Substitutions in an antibody against long-chain acyl-CoA synthetase

The surface this antibody covers on a eumetazoan long-chain acyl-CoA synthetase combines helices, loops and a short strand, with acidic side chains beside a hydrophobic patch. All structures and binding effects here come from computer modelling, and none is measured.

Target sequence: MVHQVYVHGDSKKSCLIAVVVPELHPVEQWADKNGVQGDMESFCTNEKVKKTILDQMIAEGKKEQLKSFEQVKAITLIPEIFTVENGLLTPTLKFKRPALKIRFKQTFEDLYSTVPE

Starting antibody variable domains: VH: EVQLQESGPSLVKPSQTLSLTCSVTGDSITRGYWSWIRKFPGNKLEYMGYISKKGRTYYHPSLKSRISITRDTSKNQYYLQLNSVTTEDTATYYCASRNLYVWGAGTTVTVSS VL: DIVLTQSPATLSVTPGDSVSLSCRASQSLIIFLHWYQQKSHESPRLLIKYASVLESGIPSRFSGSGSGTDFTLSINSVETEDFGMYFCQQAKDNLLTFGGGTKLEIK

Here is the predicted structure of the unmutated complex.
């Protein structure tokens, strides 16, 4: 259900957070089975979709035996992909971390505020 | 290129039903989500609701008892019905894609006795 | 409902001035805020999506910034065609809501 993921960490925090771009077709299939209506924009703000994706990410982390500080504990879904054209990827398709930190600065602060610790 | 155009009466009497049509060209209404928005005198915009690509609806909670959004896929049109109108329903009515990226030209409806 | 408060209500400028329009939300929108321009006798036109992404065909003098609850639309060197109403709109909730608008007018 995930197309792209930018994982963010803060050395002062005990866990990771992420910005996730969902994959439309798998999310639509899930939504049909679960009686959820929407388009990609509304799916990215739907709490059931977010919880489903986060639970899958946490389950994969547990299968890899990640410690708590290595696990993603909160996510934000966005519908816009990361590209060279929108300035979030380098020409070699790597994340431009400074640009992503600026783009999502408040989002990362908000996400960490929701993690119980 | 998707285009939307509203049509319907410009004057409706209080207690009657307001009925508007949105004609969509450039895409099938079964491939998108389609909405109605209104702009009151004084520039206040209100999102009224939408119809999904599968024909399911979402309505603004304050309108839910009076609103109906339907469609006719063979005509590539969708419709607004607003029952029991009052002068407070006087507005310019727009059809638009649900994400509000594409808007119709708008049609002004006055509710007056 | 998510309430959007736009300020100022009216902004009077001379062409060539640079301006900033504010939109404040009653709760965090993350980046789910869009900006629209509406000129007299026209329908709204999308300018900025997701707080800062310029829509195709919109002049580069327009830019957007902010996240969470505080958002800004900036116009660098206002042109005569830019006068009109500007609205912010949130897409965080299924019930979409709009700000009250800022009128940009010639001084």
């Amino acid at each position: 259900m995930v197309h792209q993921v930018y994982v963010h960490g803060d050395s002062k925090k005990s866990c990771l957070i992420a910005v996730v771009v969902p994959e439309l077709h798998p999310v639509e299939q899930w939504a049909d089975k679960n009686g959820v209506q929407g388009d990609m924009e509304s799916f990215c703000t739907n709490e059931k979709v977010k919880k489903t994706i986060l639970d899958q990410m946490i389950a994969e982390g547990k299968k890899e035996q990640l410690k708590s500080f290595e696990q993603v504990k909160a996510i934000t879904l966005i519908p816009e992909i990361f590209t060279v054209e929108n300035g979030l990827l380098t020409p070699t398709l790597k994340f431009k971390r400074p640009a992503l930190k600026i783009r999502f600065k408040q989002t990362f602060e908000d996400l960490y505020s929701t993690v119980p610790e | 290129e998707v285009q939307l155009q509203e049509s319907g009466p410009s004057l409706v009497k209080p207690s009657q039903t307001l009925s508007l049509t949105c004609s969509v060209t450039g895409d099938s209404i079964t491939r998108g989500y389609w909405s109605w928005i209104r702009k009151f005198p004084g520039n206040k915009l209100e999102y009224m609701g939408y119809i999904s690509k599968k024909g399911r609806t979402y309505y603004h909670p304050s309108l839910k008892s009076r609103i109906s959004i339907t469609r006719d896929t063979s005509k590539n049109q969708y419709y607004l019905q607003l029952n029991s109108v009052t002068t407070e329903d006087t507005a310019t009515y727009y059809c638009a894609s649900r994400n509000l990226y594409v808007w119709g030209a708008g049609t002004t409806v006055t509710v007056s006795s | 409902d998510i309430v959007l408060t736009q300020s100022p209500a009216t902004l009077s400028v001379t062409p060539g001035d640079s301006v900033s329009l504010s939109c404040r939300a009653s709760q965090s929108l993350i980046i789910f805020l869009h900006w629209y321009q509406q000129k007299s006798h026209e329908s709204p036109r999308l300018l900025i999506k997701y707080a800062s992404v310029l829509e195709s065909g919109i002049p580069s003098r327009f830019s957007g910034s902010g996240s969470g609850t505080d958002f800004t639309l900036s116009i660098n060197s206002v042109e005569t065609e830019d006068f009109g109403m500007y609205f912010c709109q949130q897409a965080k909730d299924n019930l979409l809501t709009f700000g009250g608008g800022t009128k940009l007018e010639i001084k």

Numbering runs sequentially along each chain, without an antibody numbering scheme. Antibody residues are marked heavy or light, and the CDRs are their binding loops. Each round is compared with the current lead, initially the starting design.

Round 1. Does heavy Y58→L improve, impair or maintain predicted binding?

Result: It likely maintains it, and the current lead stays. Neither tyrosine nor leucine at this CDR-H2 position touches the target steadily, so losing the ring probably costs little.

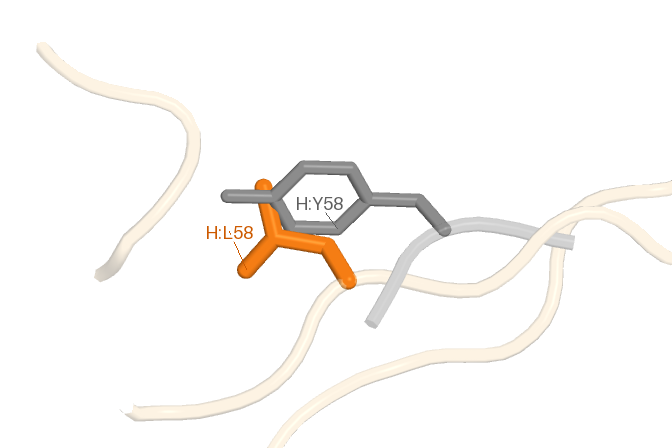
Heavy Y58→L has no target residue near enough to draw; close-ups show old side chains in gray, new ones in orange and target residues in blue. Only one of the repeated predictions is pictured each time, with dashes for its possible hydrogen bonds; the description keeps to bonds found in a majority of the models.

Round 2. What happens to predicted affinity with heavy R56→G / light Y50→R / light K92→H?

Result: It falls sharply. In the current lead, heavy R56 (CDR-H2) rests against target Q37, and the backbone of light K92 (CDR-L3) hydrogen-bonds to target T45. Light Y50 (CDR-L2) lies on target P79 and hydrogen-bonds to target E41 and, through backbone, R103. The variant cannot be placed reliably, and no single substitution can be blamed.

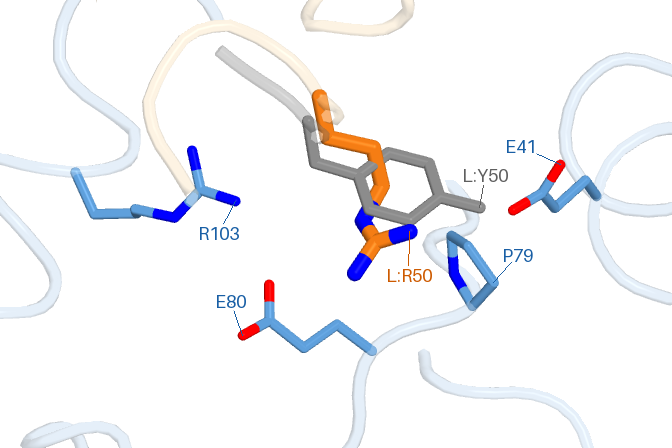
Light Y50→R with target E41, P79, E80 and R103.

Round 3. Would heavy Y50→N make a stronger or weaker binder?

Result: Weaker, by prediction. This CDR-H2 tyrosine only grazes target Q37, yet the asparagine variant has no dependable binding pose. So faint a contact does not explain the loss; the ring may support neighbouring loops.

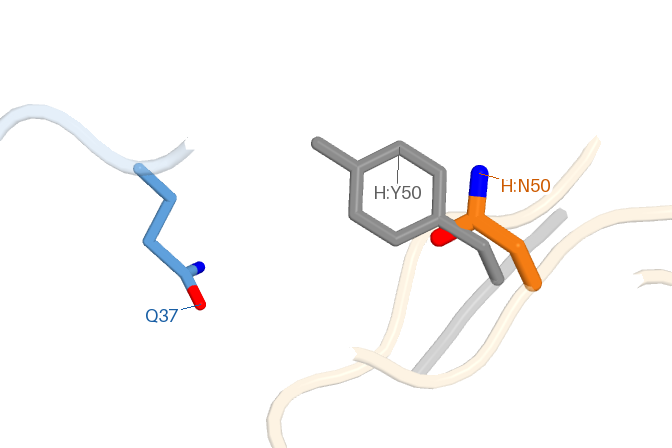
Heavy Y50→N with target Q37.

Round 4. Is the heavy R56→P / heavy R98→W / light S52→A variant a stronger binder?

Result: No, it is predicted to be far weaker, with an uncertain pose. Heavy R98 (CDR-H3) has salt bridges to target D39 and E41 that neutral tryptophan cannot make. Alanine lacks the hydroxyl of light S52 (CDR-L2), which hydrogen-bonds to target R103, and proline may distort the loop beside target Q37. Any of these could contribute.

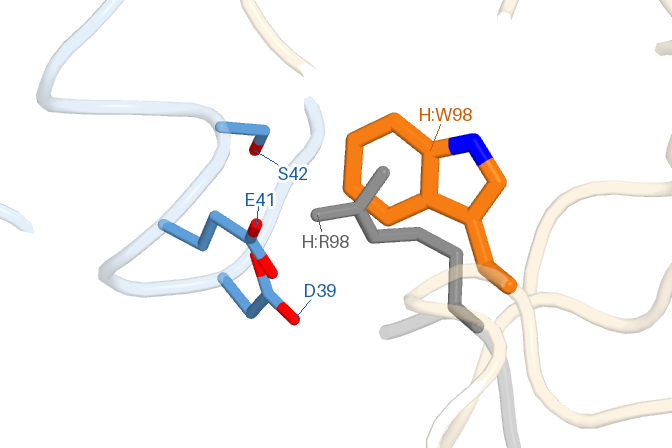
Heavy R98→W with target D39, E41 and S42.

Round 5. Could you check whether heavy R56→K / light I31→L / light A91→S gives the target a stronger partner?

Result: No, a much weaker one in the model, with no trustworthy pose. The original residues touch target Q37 (heavy R56), I78 and F104 (light I31, CDR-L1), and E41 (light A91, CDR-L3). Each change looks conservative, but together they may disturb a close fit.

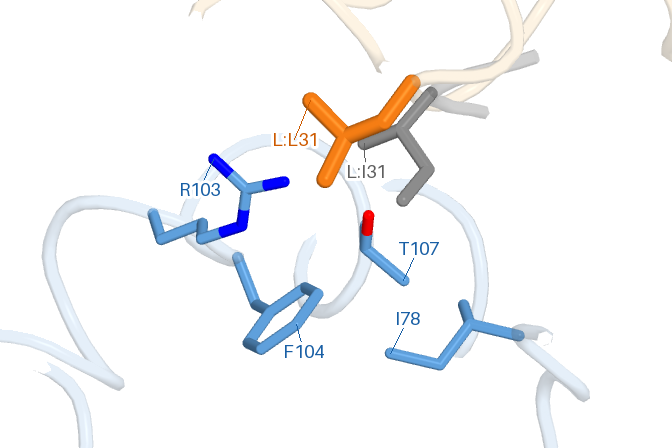
Light I31→L with target I78, R103, F104 and T107.

Round 6. Estimate whether heavy R56→K / heavy L100→T / light N94→Q improves, impairs or maintains binding.

Result: It likely improves binding and becomes the current lead. Lysine meets target Q37 as arginine did, while heavy 100 (CDR-H3) and light 94 (CDR-L3) have no steady contact before or after. At target E41, a hydrogen bond from heavy Y101 appears and the salt bridge from heavy R98 disappears. The gain may be indirect and belongs to the trio. It also suggests that heavy R56→K alone does not explain round 5.

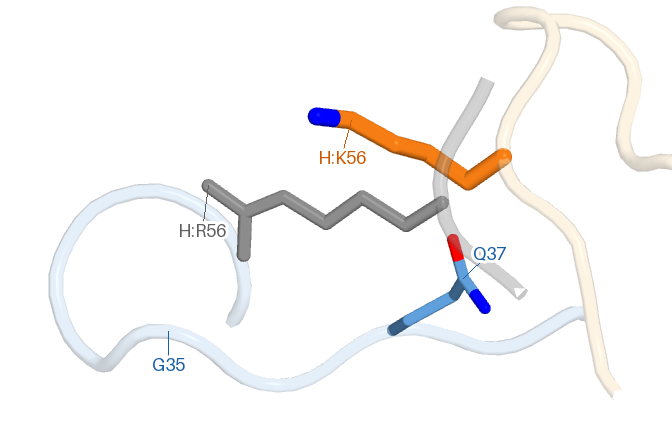
Heavy R56→K with target G35 and Q37.

Round 7. How does affinity respond when light Y50→N is introduced?

Result: Predicted affinity drops steeply. In the current lead this tyrosine lies against target E41, P79 and E80, besides making its hydrogen bonds. The asparagine variant yields no convincing pose, plausibly because a small polar side chain cannot cover that surface.

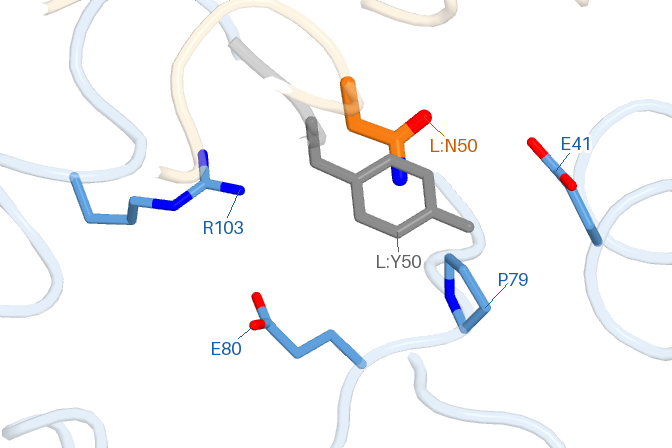
Light Y50→N with target E41, P79, E80 and R103.

Round 8. If light S52→Y were made, would you call the binder stronger or weaker?

Result: Neither; it is computed to be comparable, and the current lead stays. Tyrosine leans on target R103 in place of serine's hydrogen bond, and the backbone bond between light Y50 and that arginine also goes. The new packing may offset these losses.

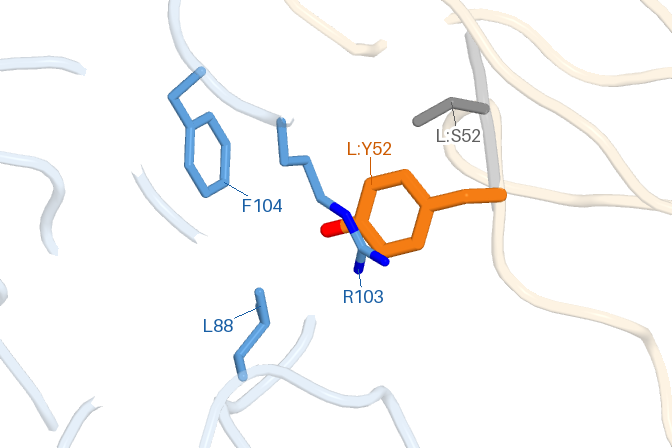
Light S52→Y with target L88, R103 and F104.

Round 9. Is the light S52→Q variant a stronger binder?

Result: No, it is expected to bind about as well and is not kept. Glutamine likewise trades the hydrogen bond for packing against target R103. With two different replacements tolerated, that bond appears dispensable.

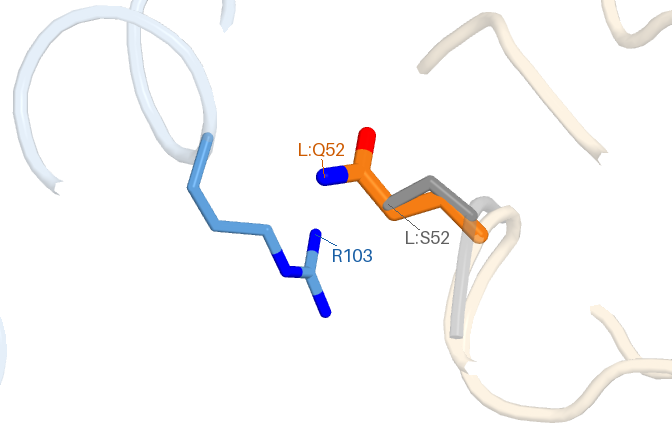
Light S52→Q with target R103.

Round 10. Does light L96→Y give the target a stronger partner than the current lead?

Result: Yes, a stronger one by prediction, and it is carried forward. Leucine at this CDR-L3 position has no steady contact, whereas tyrosine reaches target E41, pressing against it and forming a hydrogen bond. Heavy Y101 loses its own bond to that glutamate. A long ring tipped with a hydroxyl seems well suited to reaching the carboxylate.

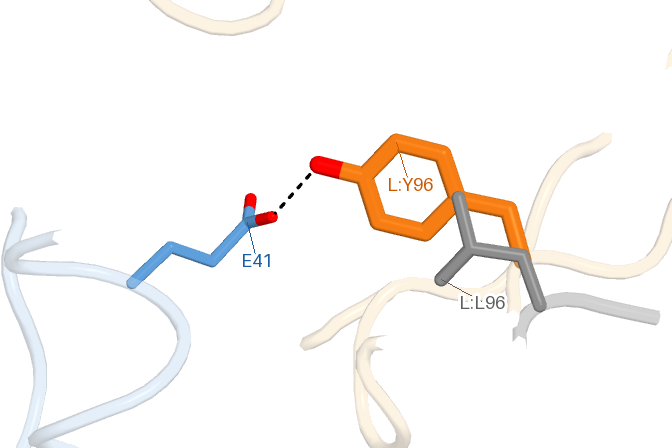
Light L96→Y with target E41.

Round 11. Is light I30→T / light I31→L / light Y50→L likely to improve, impair or maintain binding?

Result: It likely maintains binding, so the current lead stays. In CDR-L1, threonine gives up light I30's contacts with target T76 and T107, and light L31 keeps target F104 but loses I78. Light L50 retains target P79 and the backbone bond to R103, but leaves E41 and E80. Light F32 and Y96 stop packing against target E41, while heavy Y101 regains its bond there.

Leucine's tolerance here, unlike asparagine's in round 7, suggests that hydrophobic bulk at light 50 matters more than the hydroxyl.

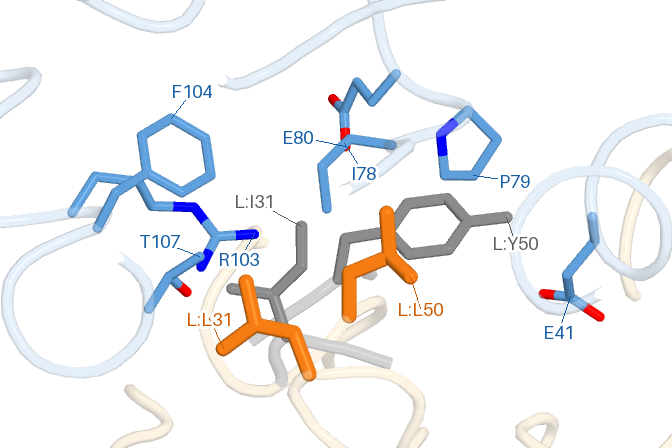
Light Y50→L / light I31→L with target E41, I78, P79, E80, R103 and F104.

Round 12. What happens to affinity with heavy Y50→F / light Y50→F / light Y96→F?

Result: It falls greatly in the model, and the pose is unresolved. Each substitution removes a hydroxyl. Heavy Y50 only brushes target Q37 and G38, but both light tyrosines hydrogen-bond to target E41. Since round 11 tolerates losing one of those bonds, losing both may leave the carboxylate short of partners, though the heavy substitution could also contribute.

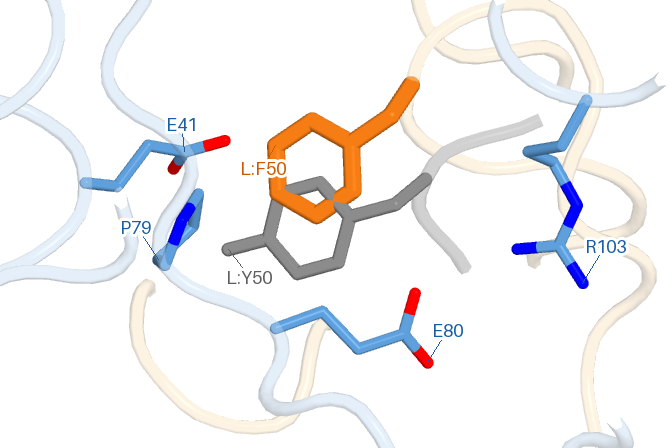
Light Y50→F with target E41, P79, E80 and R103.

Round 13. Would light H34→E leave the binder stronger or weaker?

Result: Much weaker, as computed. This CDR-L1 histidine hydrogen-bonds to target E41. The variant has no reliable pose, probably because glutamate replaces a hydrogen-bond donor with a negative charge facing another.

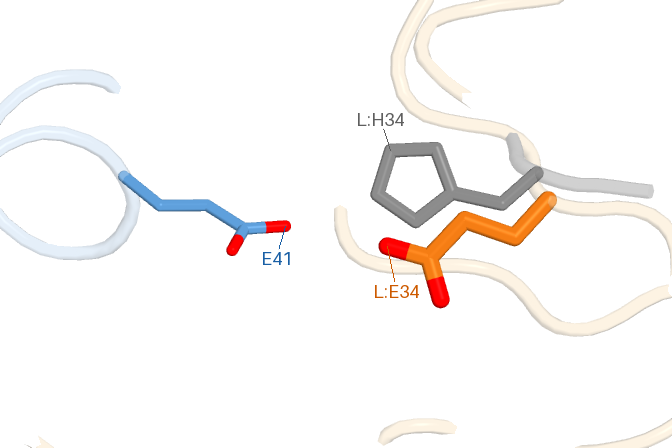
Light H34→E with target E41.

Round 14. Is the heavy S52→W / light Y50→P / light S52→G variant a stronger binder?

Result: No, it is predicted to be far weaker and cannot be positioned with confidence. Heavy S52 (CDR-H2) has no steady contact in the current lead, but tryptophan may crowd its surroundings. Proline removes the ring spanning target E41, P79 and E80, and glycine removes the serine side chain by target R103. Both could reshape CDR-L2, though the effects cannot be separated.

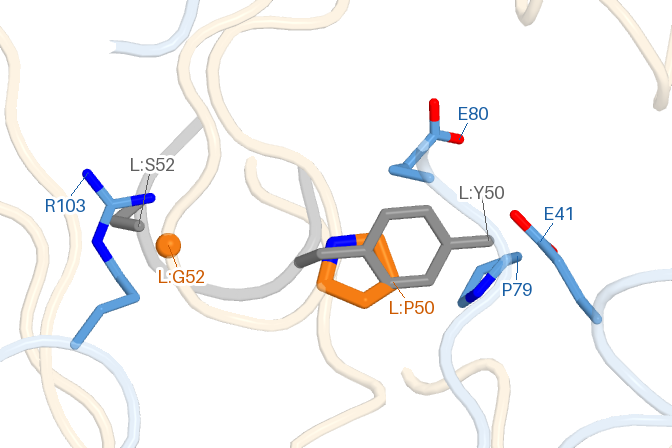
Light Y50→P / light S52→G with target E41, P79, E80 and R103.

Round 15. Could you check whether light I31→F makes a stronger partner for the target?

Result: Yes, a stronger one in the model, and it becomes the current lead. Isoleucine touches target I78 and F104; phenylalanine lies on T76 and I78, where its broad ring may cover the strand better.

Other contacts shift too. Light V53 meets target R103, and light Q94 hydrogen-bonds to the backbone of target Q37. Light I30 leaves target T76, and light Y50 and S52 lose their bonds to target R103.

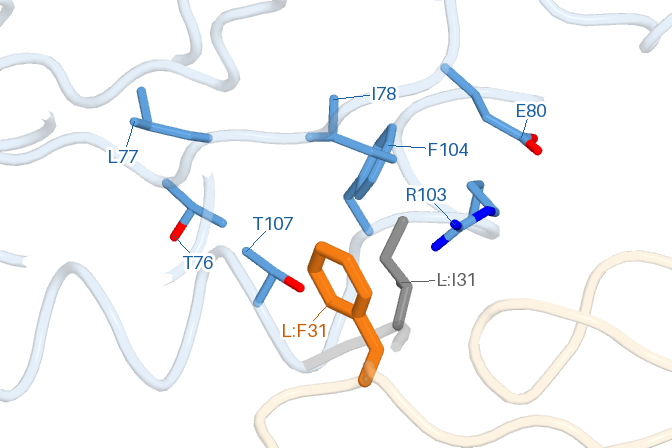
Light I31→F with target T76, I78, F104 and neighbouring residues.

Round 16. Estimate whether heavy Y33→S improves, impairs or maintains binding.

Result: It likely impairs binding severely. This CDR-H1 tyrosine covers target G38 and D39 and hydrogen-bonds to the glycine's backbone. Serine keeps a hydroxyl but apparently lacks the reach, only skimming D39.

Heavy T57 loses its backbone bond to target Q37, and light F32 and V53 slip off target E41 and R103, respectively. New contacts from heavy K56 to target Q37 and light F31 to target F104 do not compensate.

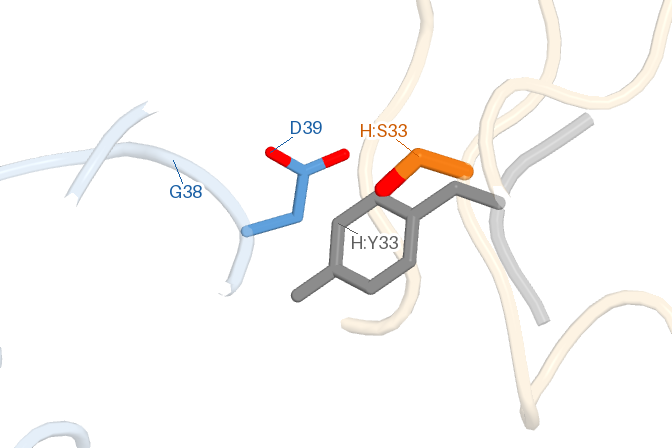
Heavy Y33→S with target G38 and D39.

Round 17. What happens to affinity when heavy R98→A is introduced?

Result: Predicted affinity falls sharply, and no credible pose emerges. Alanine cannot replace the arginine's salt bridge to target D39. A long positive side chain seems important here, consistent with the tryptophan variant in round 4.

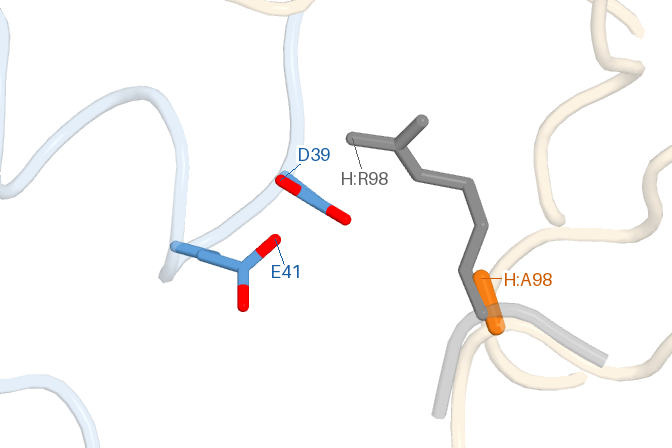
Heavy R98→A, overlaid on the current lead's pose, with target D39 and E41.

The best design overall comes from round 15 and carries heavy R56→K / heavy L100→T / light I31→F / light N94→Q / light L96→Y. It is predicted to bind far better than the starting design, with moderate confidence in the modelled interface.

Final sequences: VH: EVQLQESGPSLVKPSQTLSLTCSVTGDSITRGYWSWIRKFPGNKLEYMGYISKKGKTYYHPSLKSRISITRDTSKNQYYLQLNSVTTEDTATYYCASRNTYVWGAGTTVTVSS VL: DIVLTQSPATLSVTPGDSVSLSCRASQSLIFFLHWYQQKSHESPRLLIKYASVLESGIPSRFSGSGSGTDFTLSINSVETEDFGMYFCQQAKDQLYTFGGGTKLEIK

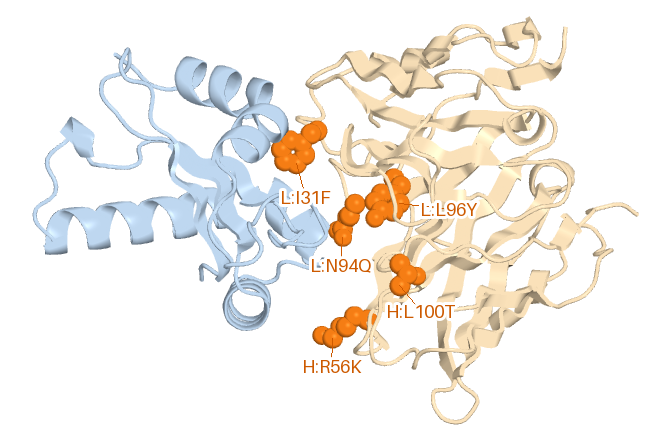
The final complex, with the target pale blue, the antibody pale orange and side chains that differ from the start as orange spheres.

For this target, the predictions favor surrounding its E41 with hydrogen-bond donors, here light H34, Y50 and Y96. They favor arginine at heavy 98 opposite target D39, and tyrosine at heavy 33 over target G38 and D39. On the hydrophobic patch they favor phenylalanine at light 31 against target T76 and I78, and a bulky, largely nonpolar side chain at light 50 against target P79. Salt bridges from heavy K53 to target E28 and light K49 to target E80 also appear, but no substitution tests them.

Heavy 58 and light 52 tolerate some variety. The predictions argue against placing negative charge beside target E41, removing the three tyrosine hydroxyls of round 12 together, or shrinking heavy Y33, heavy Y50, heavy R98 or light Y50 to small side chains.